The binder in this post is a nanobody, and the surface it covers is a patch of helices and loops on a small DNA-binding domain protein from a tailed phage (class Caudoviricetes). At the centre of the patch is F65, a greasy aromatic residue on a target helix, with E68, L69, A72 and F73 further along the same stretch. Beside it lies a second helical segment, E43, C44 and L45, whose backbone offers hydrogen-bonding groups. Loops frame the rest, and one of them carries the positively charged K63. The effects described here, structures and outcomes alike, come from a structure prediction model; nothing was measured, and real binding may differ.

Target sequence: MFFIIHGAIVYLIETKRDLEMNIGKSISVACAMRTKTRGELAECLGVNKQTVSNWSQGHTSPKPFQMELIAAFFGMKTSEFIALGEDE

Starting nanobody: DVQLVESGGGLVQPGGSLRLSCAASGRTISSYTTGWFRQAPGKEREFVVAITSNGNTLDAVSLEGRFTISRDNAKNTVYLQINSLRPEDTAVYYCASEGPEYDSGGTTLWGPLYWGQGTLVTVSS

Predicted structure:
Amino acid sequence: MFFIIHGAIVYLIETKRDLEMNIGKSISVACAMRTKTRGELAECLGVNKQTVSNWSQGHTSPKPFQMELIAAFFGMKTSEFIALGEDE
Amino acid sequence: DVQLVESGGGLVQPGGSLRLSCAASGRTISSYTTGWFRQAPGKEREFVVAITSNGNTLDAVSLEGRFTISRDNAKNTVYLQINSLRPEDTAVYYCASEGPEYDSGGTTLWGPLYWGQGTLVTVSS
């Protein structure tokens, strides 16, 4: 479970935005690490390029099932993929 | 209504192979992403493999390529071929297909998916 947060009102809204930016960073980092383009990811998943661009920019977030597919595309566990975008 | 019915589970010996089937009704399965998940006793359900609407396959990196998904559009059926079976592959295997954009329950780890009832695979040690 990308269980981040359950139940809290305001806290969930702010945390969701942070997660969307982190996942966007994860995509950018993974593309660089694996020498893949956003276009290749879009083609593999059957989504349009603008969808992947929106994920990368943090405008939207992939759904949990899509996160499994993205991680699989990059040859990573989902937890490892998510960690790429986390700040220290 | 979308329904998914898994079959083909059973007791197998280590090193064996098994083919699971997921017969779908209520939608044309080739128009959606369909995948296989599994849940071993006491563990969370985990992703195994998926086939997208455009025919690309994606498998969980930890499963070492032993799991192959395929689709027979004429039978509206998705298959899971499991090779080189190991005792740790013992689990209930679930077929899942892309669901509606939202579900009434809000948030789930796997998003809104249609699920089958599961089929048990037991690999004897």
């Amino acid at each position: 479970m990308f269980f981040i947060i359950h139940g809290a009102i305001v806290y969930l809204i702010e945390t969701k935005r942070d997660l969307e930016m982190n996942i966007g960073k994860s995509i950018s980092v993974a593309c660089a690490m694996r020498t893949k383009t956003r276009g290749e990811l879009a083609e593999c998943l059957g989504v349009n390029k603008q969808t992947v661009s929106n994920w990368s920019q943090g405008h939207t977030s992939p759904k949990p099932f899509q996160m499994e597919l993205i991680a699989a595309f990059f040859g990573m566990k989902t937890s490892e993929f998510i960690a790429l975008g986390e700040d220290e | 209504d979308v329904q998914l019915v898994e079959s083909g589970g059973g007791l197998v010996q280590p090193g064996g192979s098994l083919r699971l089937s997921c017969a779908a009704s209520g939608r044309t399965i080739s128009s959606y992403t369909t995948g296989w998940f599994r849940q071993a006793p006491g563990k969370e359900r985990e992703f195994v493999v998926a086939i997208t609407s455009n025919g690309n396959t994606l498998d969980a990196v930890s499963l070492e390529g032993r799991f192959t998904i395929s689709r027979d559009n004429a039978k509206n059926t998705v298959y899971l071929q499991i090779n080189s079976l190991r005792p740790e592959d013992t689990a209930v295997y679930y077929c899942a297909s892309e669901g509606p954009e939202y579900d009434s329950g809000g948030t789930t780890l796997w998003g809104p998916l249609y699920w089958g009832q599961g089929t048990l695979v037991t690999v004897s040690s």

Residues are numbered sequentially along each chain, so the nanobody numbers don't follow an antibody numbering scheme. In the starting model, the binder's T33, F37, F47, A50 and L113 all pack against the target's F65. In CDR2, L58 nestles among C44, L69, A72 and F73, T52 packs on L45, and the side chains of N54 and N56 hydrogen-bond to the backbone of the 43-44 segment. V61 covers G75, M76 and K77 at one edge, while E101 in CDR3 forms a salt bridge with K63.

The first mutant carries T108->F/G111->M, both in CDR3. T108F/G111M on this binder is predicted to bind the target more loosely, so the starting design remains the best design so far. Neither T108 nor G111 has a steady target contact to begin with, and the model doesn't settle on a dependable placement for the mutant. One possible reason is that two large greasy side chains are being added where the target offers them no clear partner.

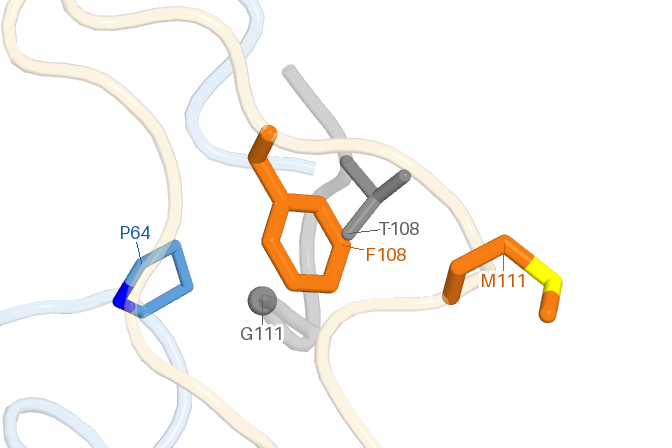
The T108F/G111M close-up, with the old side chains in gray, the new ones in orange and the target's P64 in blue. Only one of the repeated predictions is pictured each time, with dashes for its possible hydrogen bonds; the text counts only contacts that most of the models share.

Next comes T52->F/L109->N, one substitution in CDR2 and one in CDR3. Once T52F/L109N is introduced, the nanobody is expected to become a weaker binder, and it is set aside. T52 is a small side chain resting on the target's L45, whereas L109 has no steady contact. The new pose is too uncertain to read contacts from. A bulky ring may not fit where threonine did, but the two changes arrive together, so the loss can't be pinned on either.

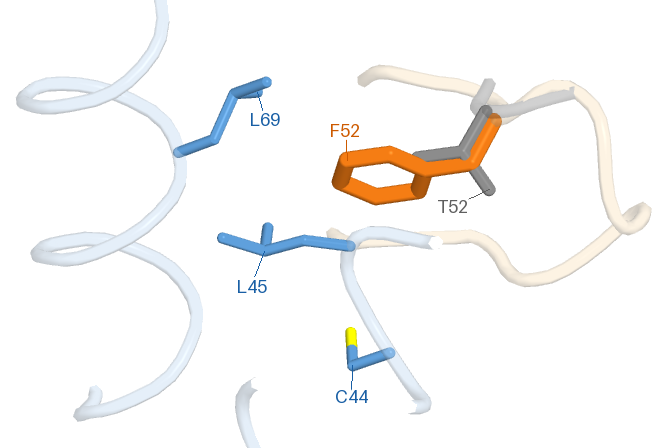
T52F in close-up, with C44, L45 and L69 of the target.

The following mutant has A50->Y/T108->I. Here A50Y/T108I is predicted to lower binding, and by a large margin, so the starting design still leads. A50 sits in CDR2 and packs its small methyl group on F65, in the middle of the interface; T108 in CDR3 still has no steady partner. Again the model gives no trustworthy placement. Tyrosine is far larger than alanine, so crowding at position 50 is a plausible cause, though this pair alone can't separate it from the isoleucine.

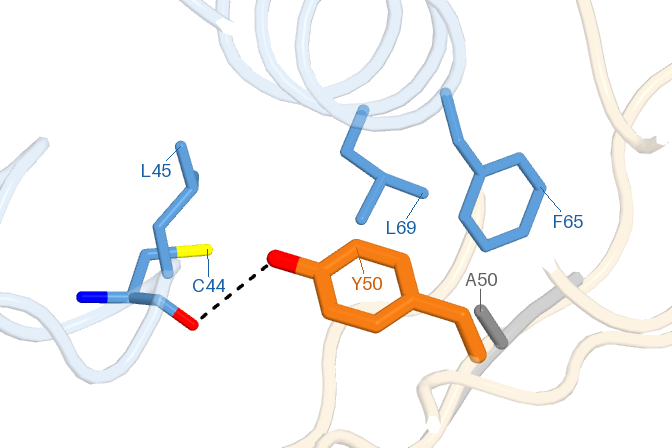
A50Y in close-up, with C44, L45, F65 and L69 of the target.

A50->F tests a large ring at that CDR2 position on its own. With A50F, the nanobody likely ranks below the best design so far, and it isn't kept. The alanine's contact with F65 is replaced by a placement the model can't commit to. With no second substitution to share the blame, this suggests that position 50 has little room for an aromatic side chain, even a greasy one facing a greasy target residue.

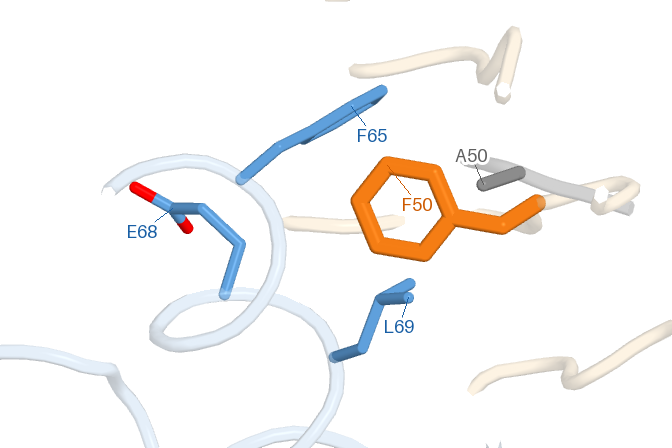
A50F in close-up, with F65, E68 and L69 of the target.

In CDR3, the next mutant pairs T107->Y/T108->N. Regarding the target, the T107Y/T108N mutant is predicted to be a better binder than the best design so far, and both substitutions are carried forward. The contacts don't explain why: neither position has a steady target contact before or after the change. The pose as a whole does shift, so the benefit may come from how the nanobody settles, and there is no telling how much each residue contributes.

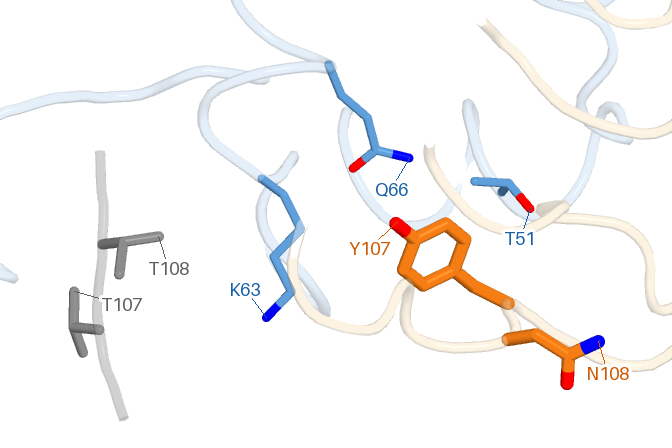
T107Y/T108N in close-up, with T51, K63 and Q66 of the target.

D103->L, also in CDR3, is tried on that improved design. D103L on this binder is predicted to bind the target more loosely, and the aspartate stays. Position 103 has no steady target contact with either side chain, although the pose moves. What is lost isn't visible at the interface. Swapping a charged residue for a greasy one could disturb the loop or its exposure to water, but that is only a guess.

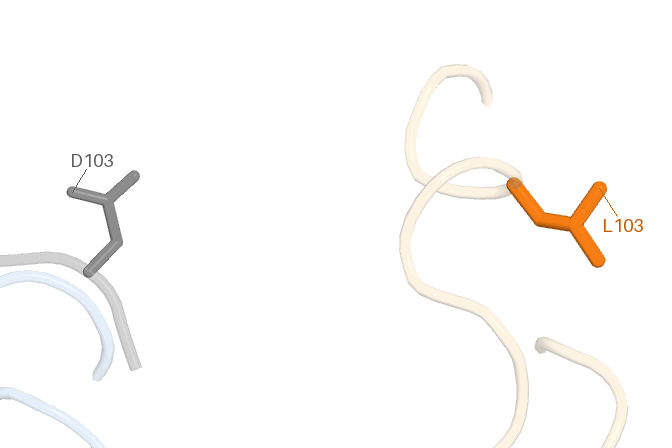
D103L in close-up, where no target residue lies close enough to be drawn.

The next mutant changes CDR1, with T33->I/G35->D. Once T33I/G35D is introduced, the nanobody is expected to become a much weaker binder, and it is dropped. T33 packs on F65, and G35 lies just within reach of the same residue. The model finds no reliable pose for the replacements. An aspartate next to a greasy phenylalanine puts a charge where it is poorly matched, which may well contribute, but the isoleucine came with it and its share is unknown.

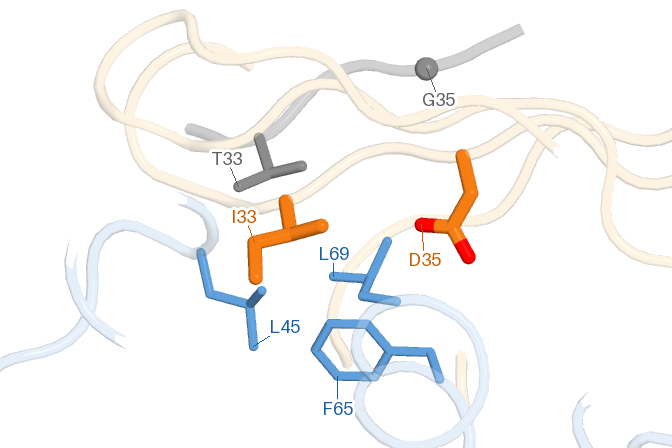
T33I/G35D in close-up, with L45, F65 and L69 of the target.

Back in CDR3, L109->D is introduced alone. Here L109D is predicted to raise binding, and the new aspartate joins the best design so far. The leucine had no steady partner on the target; the aspartate comes close to K63, making a light contact as the pose shifts. Opposite charges attract, so a negative side chain near this lysine is a sensible fit, and a likely reason for the gain.

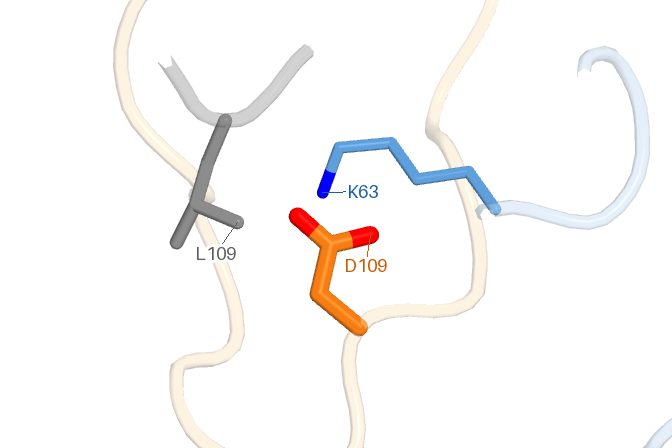
L109D in close-up, with K63 of the target.

L58->P moves the attention to the far end of CDR2. With L58P, the nanobody likely ranks far below the best design so far, so the leucine is retained. L58 packs against C44, L69, A72 and F73; the proline keeps only L69. As the pose shifts, F47 lets go of F65 and E68, and the T52 side chain loses its hydrogen bond to the backbone of C44. F47 does pick up A72, and L113 picks up P64, but these don't seem to make up for it. Proline is smaller and stiffer than leucine, and apparently fills this greasy pocket poorly.

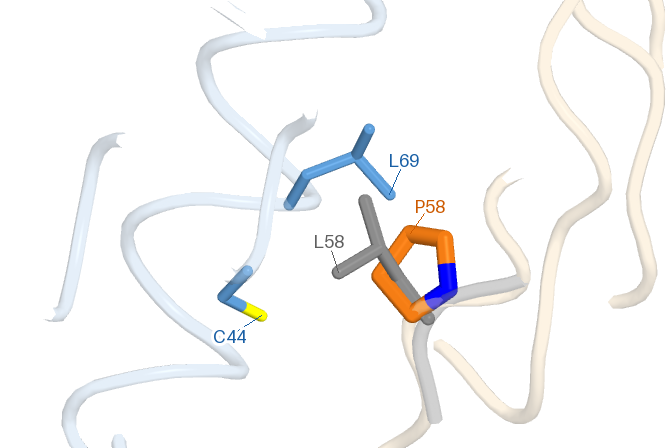
L58P in close-up, with C44 and L69 of the target.

The next mutant joins D59->I in CDR2 with L113->H in CDR3. Regarding the target, the D59I/L113H mutant is predicted to be a worse binder than the best design so far, and neither substitution is adopted. Position 59 only grazes A72, with aspartate or isoleucine alike. At 113, the leucine's packing on F65 disappears and the histidine finds no steady contact. Losing a greasy partner for F65 is the clearest change, though the pair leaves some doubt about which residue matters more.

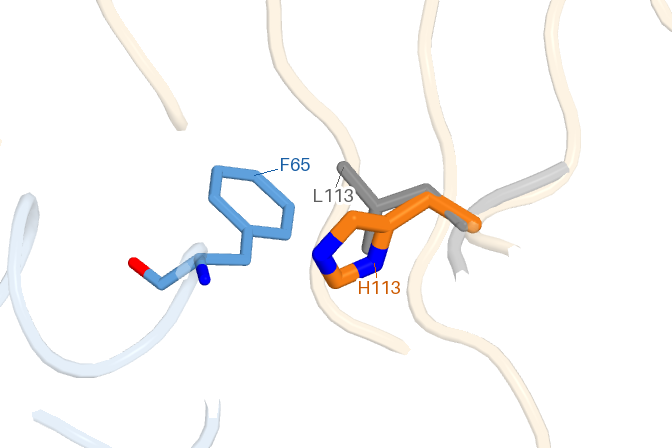
L113H in close-up, with F65 of the target.

W110->Y trades one CDR3 aromatic for another. W110Y on this binder is predicted to bind the target more tightly, and the tyrosine is carried forward. The tryptophan lightly touches K63 and P64, while the tyrosine lightly touches K63 alone. By contacts, then, the new residue does slightly less, and they don't account for the gain. Tyrosine is smaller and more polar, which may suit this edge of the interface better.

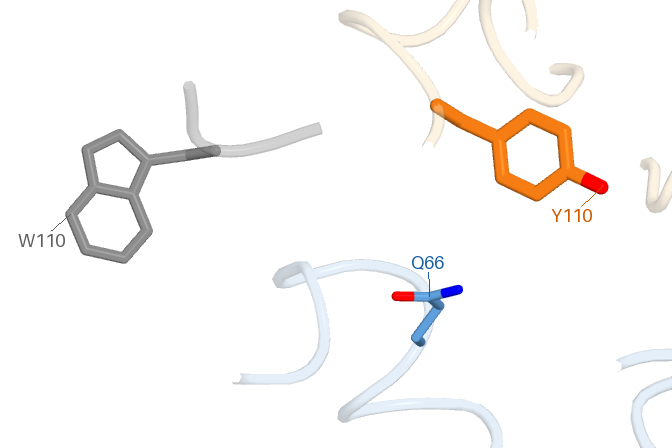
W110Y in close-up, with Q66 of the target.

L58->M returns to the CDR2 pocket with a side chain that is still greasy. Once L58M is introduced, the nanobody is expected to become a much weaker binder, and leucine stays. Methionine packs on C44, L45 and L69, so it gains L45 but gives up A72 and F73. The hydrogen bond from T52 to the backbone of C44 goes as well. Being greasy is evidently not enough here: the longer, more flexible side chain seems to match the pocket less well than leucine's compact branch.

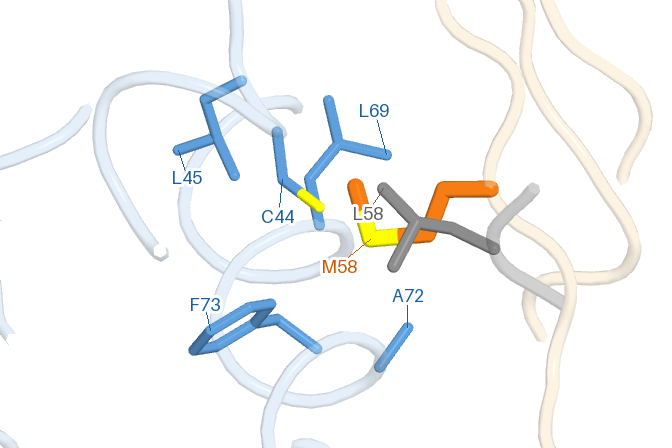
L58M in close-up, with C44, L45, L69, A72 and F73 of the target.

G35->S makes a small change in CDR1. Here G35S is predicted to lower binding by a large margin, and the glycine is kept. The serine actually gains a contact, packing on F65 where glycine only brushed it. In the same pose, however, F47 and A50 both lose their packing on F65. Even a small side chain at 35 seems to intrude on a crowded spot, so one new contact costs two established ones.

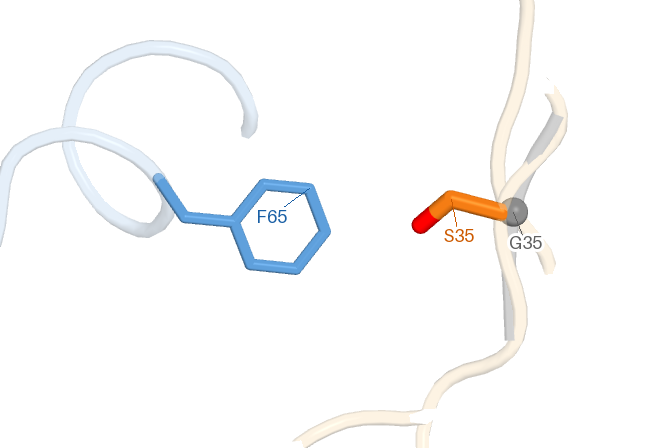
G35S in close-up, with F65 of the target.

The next mutant combines N56->F in CDR2 with P100->D in CDR3. With N56F/P100D, the nanobody likely ranks above the best design so far, and both substitutions are retained. N56 had packed on C44 and hydrogen-bonded to its backbone; the phenylalanine gives up that bond and packs on both E43 and C44. D100, like the proline before it, has no steady target contact. Elsewhere, T52 now packs on C44, and Y107 and N108 pack on T51. The broader ring may explain part of the gain, but P100D could matter too, since nothing separates them.

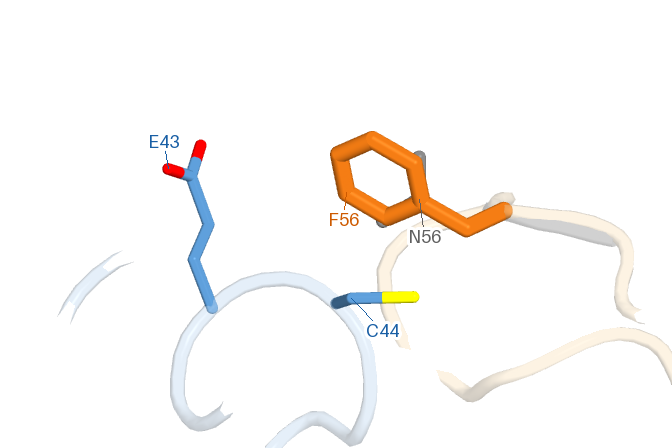
N56F in close-up, with E43 and C44 of the target.

E98->V sits at the start of CDR3. Regarding the target, the E98V mutant is predicted to be a far worse binder than the best design so far, and the glutamate remains. E98 has no steady target contact, while the valine packs on F65. That looks like an improvement until the rest of the loop is considered: the backbone of G106 loses its hydrogen bond to N48, and Y107 loses its packing on Q50 and T51. A greasy residue drawn to F65 may be pulling the loop away from its better arrangement.

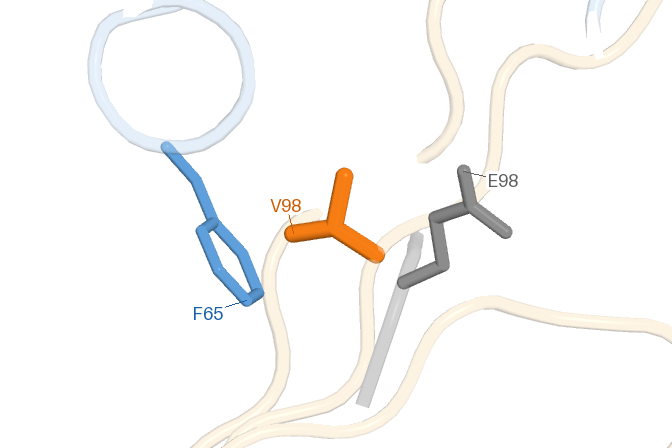
E98V in close-up, with F65 of the target.

The next mutant is F56->S/D109->N, which alters two residues introduced earlier. F56S/D109N on this binder is predicted to bind the target more loosely, so both earlier residues stay. The serine barely reaches C44, where the phenylalanine packed on E43 and C44. The asparagine still packs on K63, but without a charge it can't keep the aspartate's salt bridge. G106 loses its backbone hydrogen bond to N48, and Y107 swaps T51 and T60 for N48. Y110 gains packing on F65 and a side-chain hydrogen bond to the backbone of L45, yet the balance is still unfavorable. Either substitution could be responsible.

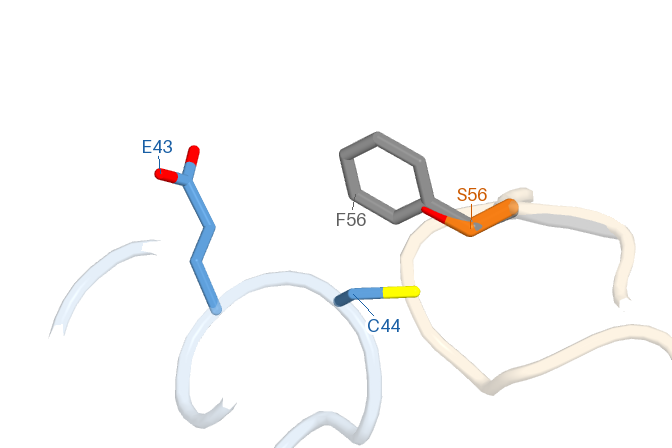
F56S in close-up, with E43 and C44 of the target.

That leaves the N56F/P100D mutant as the overall best, carrying T107Y, T108N, L109D and W110Y from before. It is predicted to bind far better than the starting nanobody, and the model is confident of its interface. The original packing around F65 and L58 is intact, and CDR3 now does much more: Y107 packs on Q50, T51 and T60, N108 packs on V47 and T51 and hydrogen-bonds around N48 and T51, and D109 forms a salt bridge with K63.

Final nanobody: DVQLVESGGGLVQPGGSLRLSCAASGRTISSYTTGWFRQAPGKEREFVVAITSNGFTLDAVSLEGRFTISRDNAKNTVYLQINSLRPEDTAVYYCASEGDEYDSGGYNDYGPLYWGQGTLVTVSS

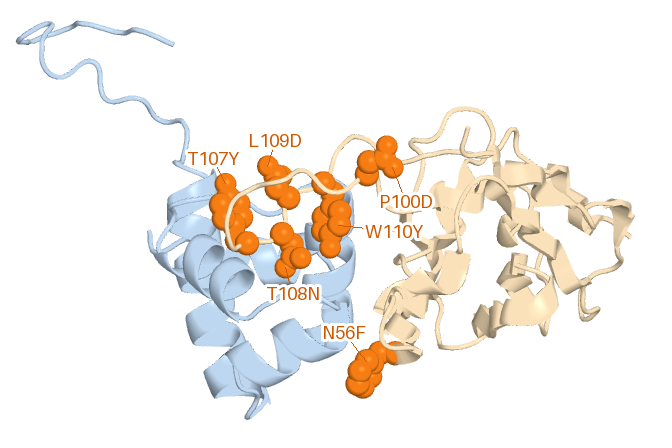
The whole final complex, with the target in pale blue, the binder in pale orange and the side chains that differ from the start as orange spheres.

What does this target want from a binder? The predictions favor a close, greasy fit around F65, built by T33, F37, F47, A50 and L113. Position 50 should stay small, since phenylalanine alone is unfavorable there, and position 35 is best left as glycine, because even serine disrupts its neighbors. Histidine at 113 looks poor, though it was only tried alongside D59I. Position 58 calls for leucine specifically: it reaches C44, L69, A72 and F73 together, and neither proline nor methionine does.

Around E43 and C44, the predictions lean towards a broad aromatic at 56, backed by T52 and N54 hydrogen-bonding to the target's backbone, although phenylalanine at 56 was never tested by itself. Near K63, a negative charge at 109 is the better-supported choice, and tyrosine at 110 is preferred to tryptophan for reasons the contacts don't show. Tyrosine at 107 and asparagine at 108 work as a pair along the loop and helix around N48 and T51, while the mutants with a greasy residue at 108 all did worse, always with another change present. Finally, the predictions advise against making E98 or D103 greasy. Neither touches the target steadily, a reminder that a residue can matter without being part of the contact surface.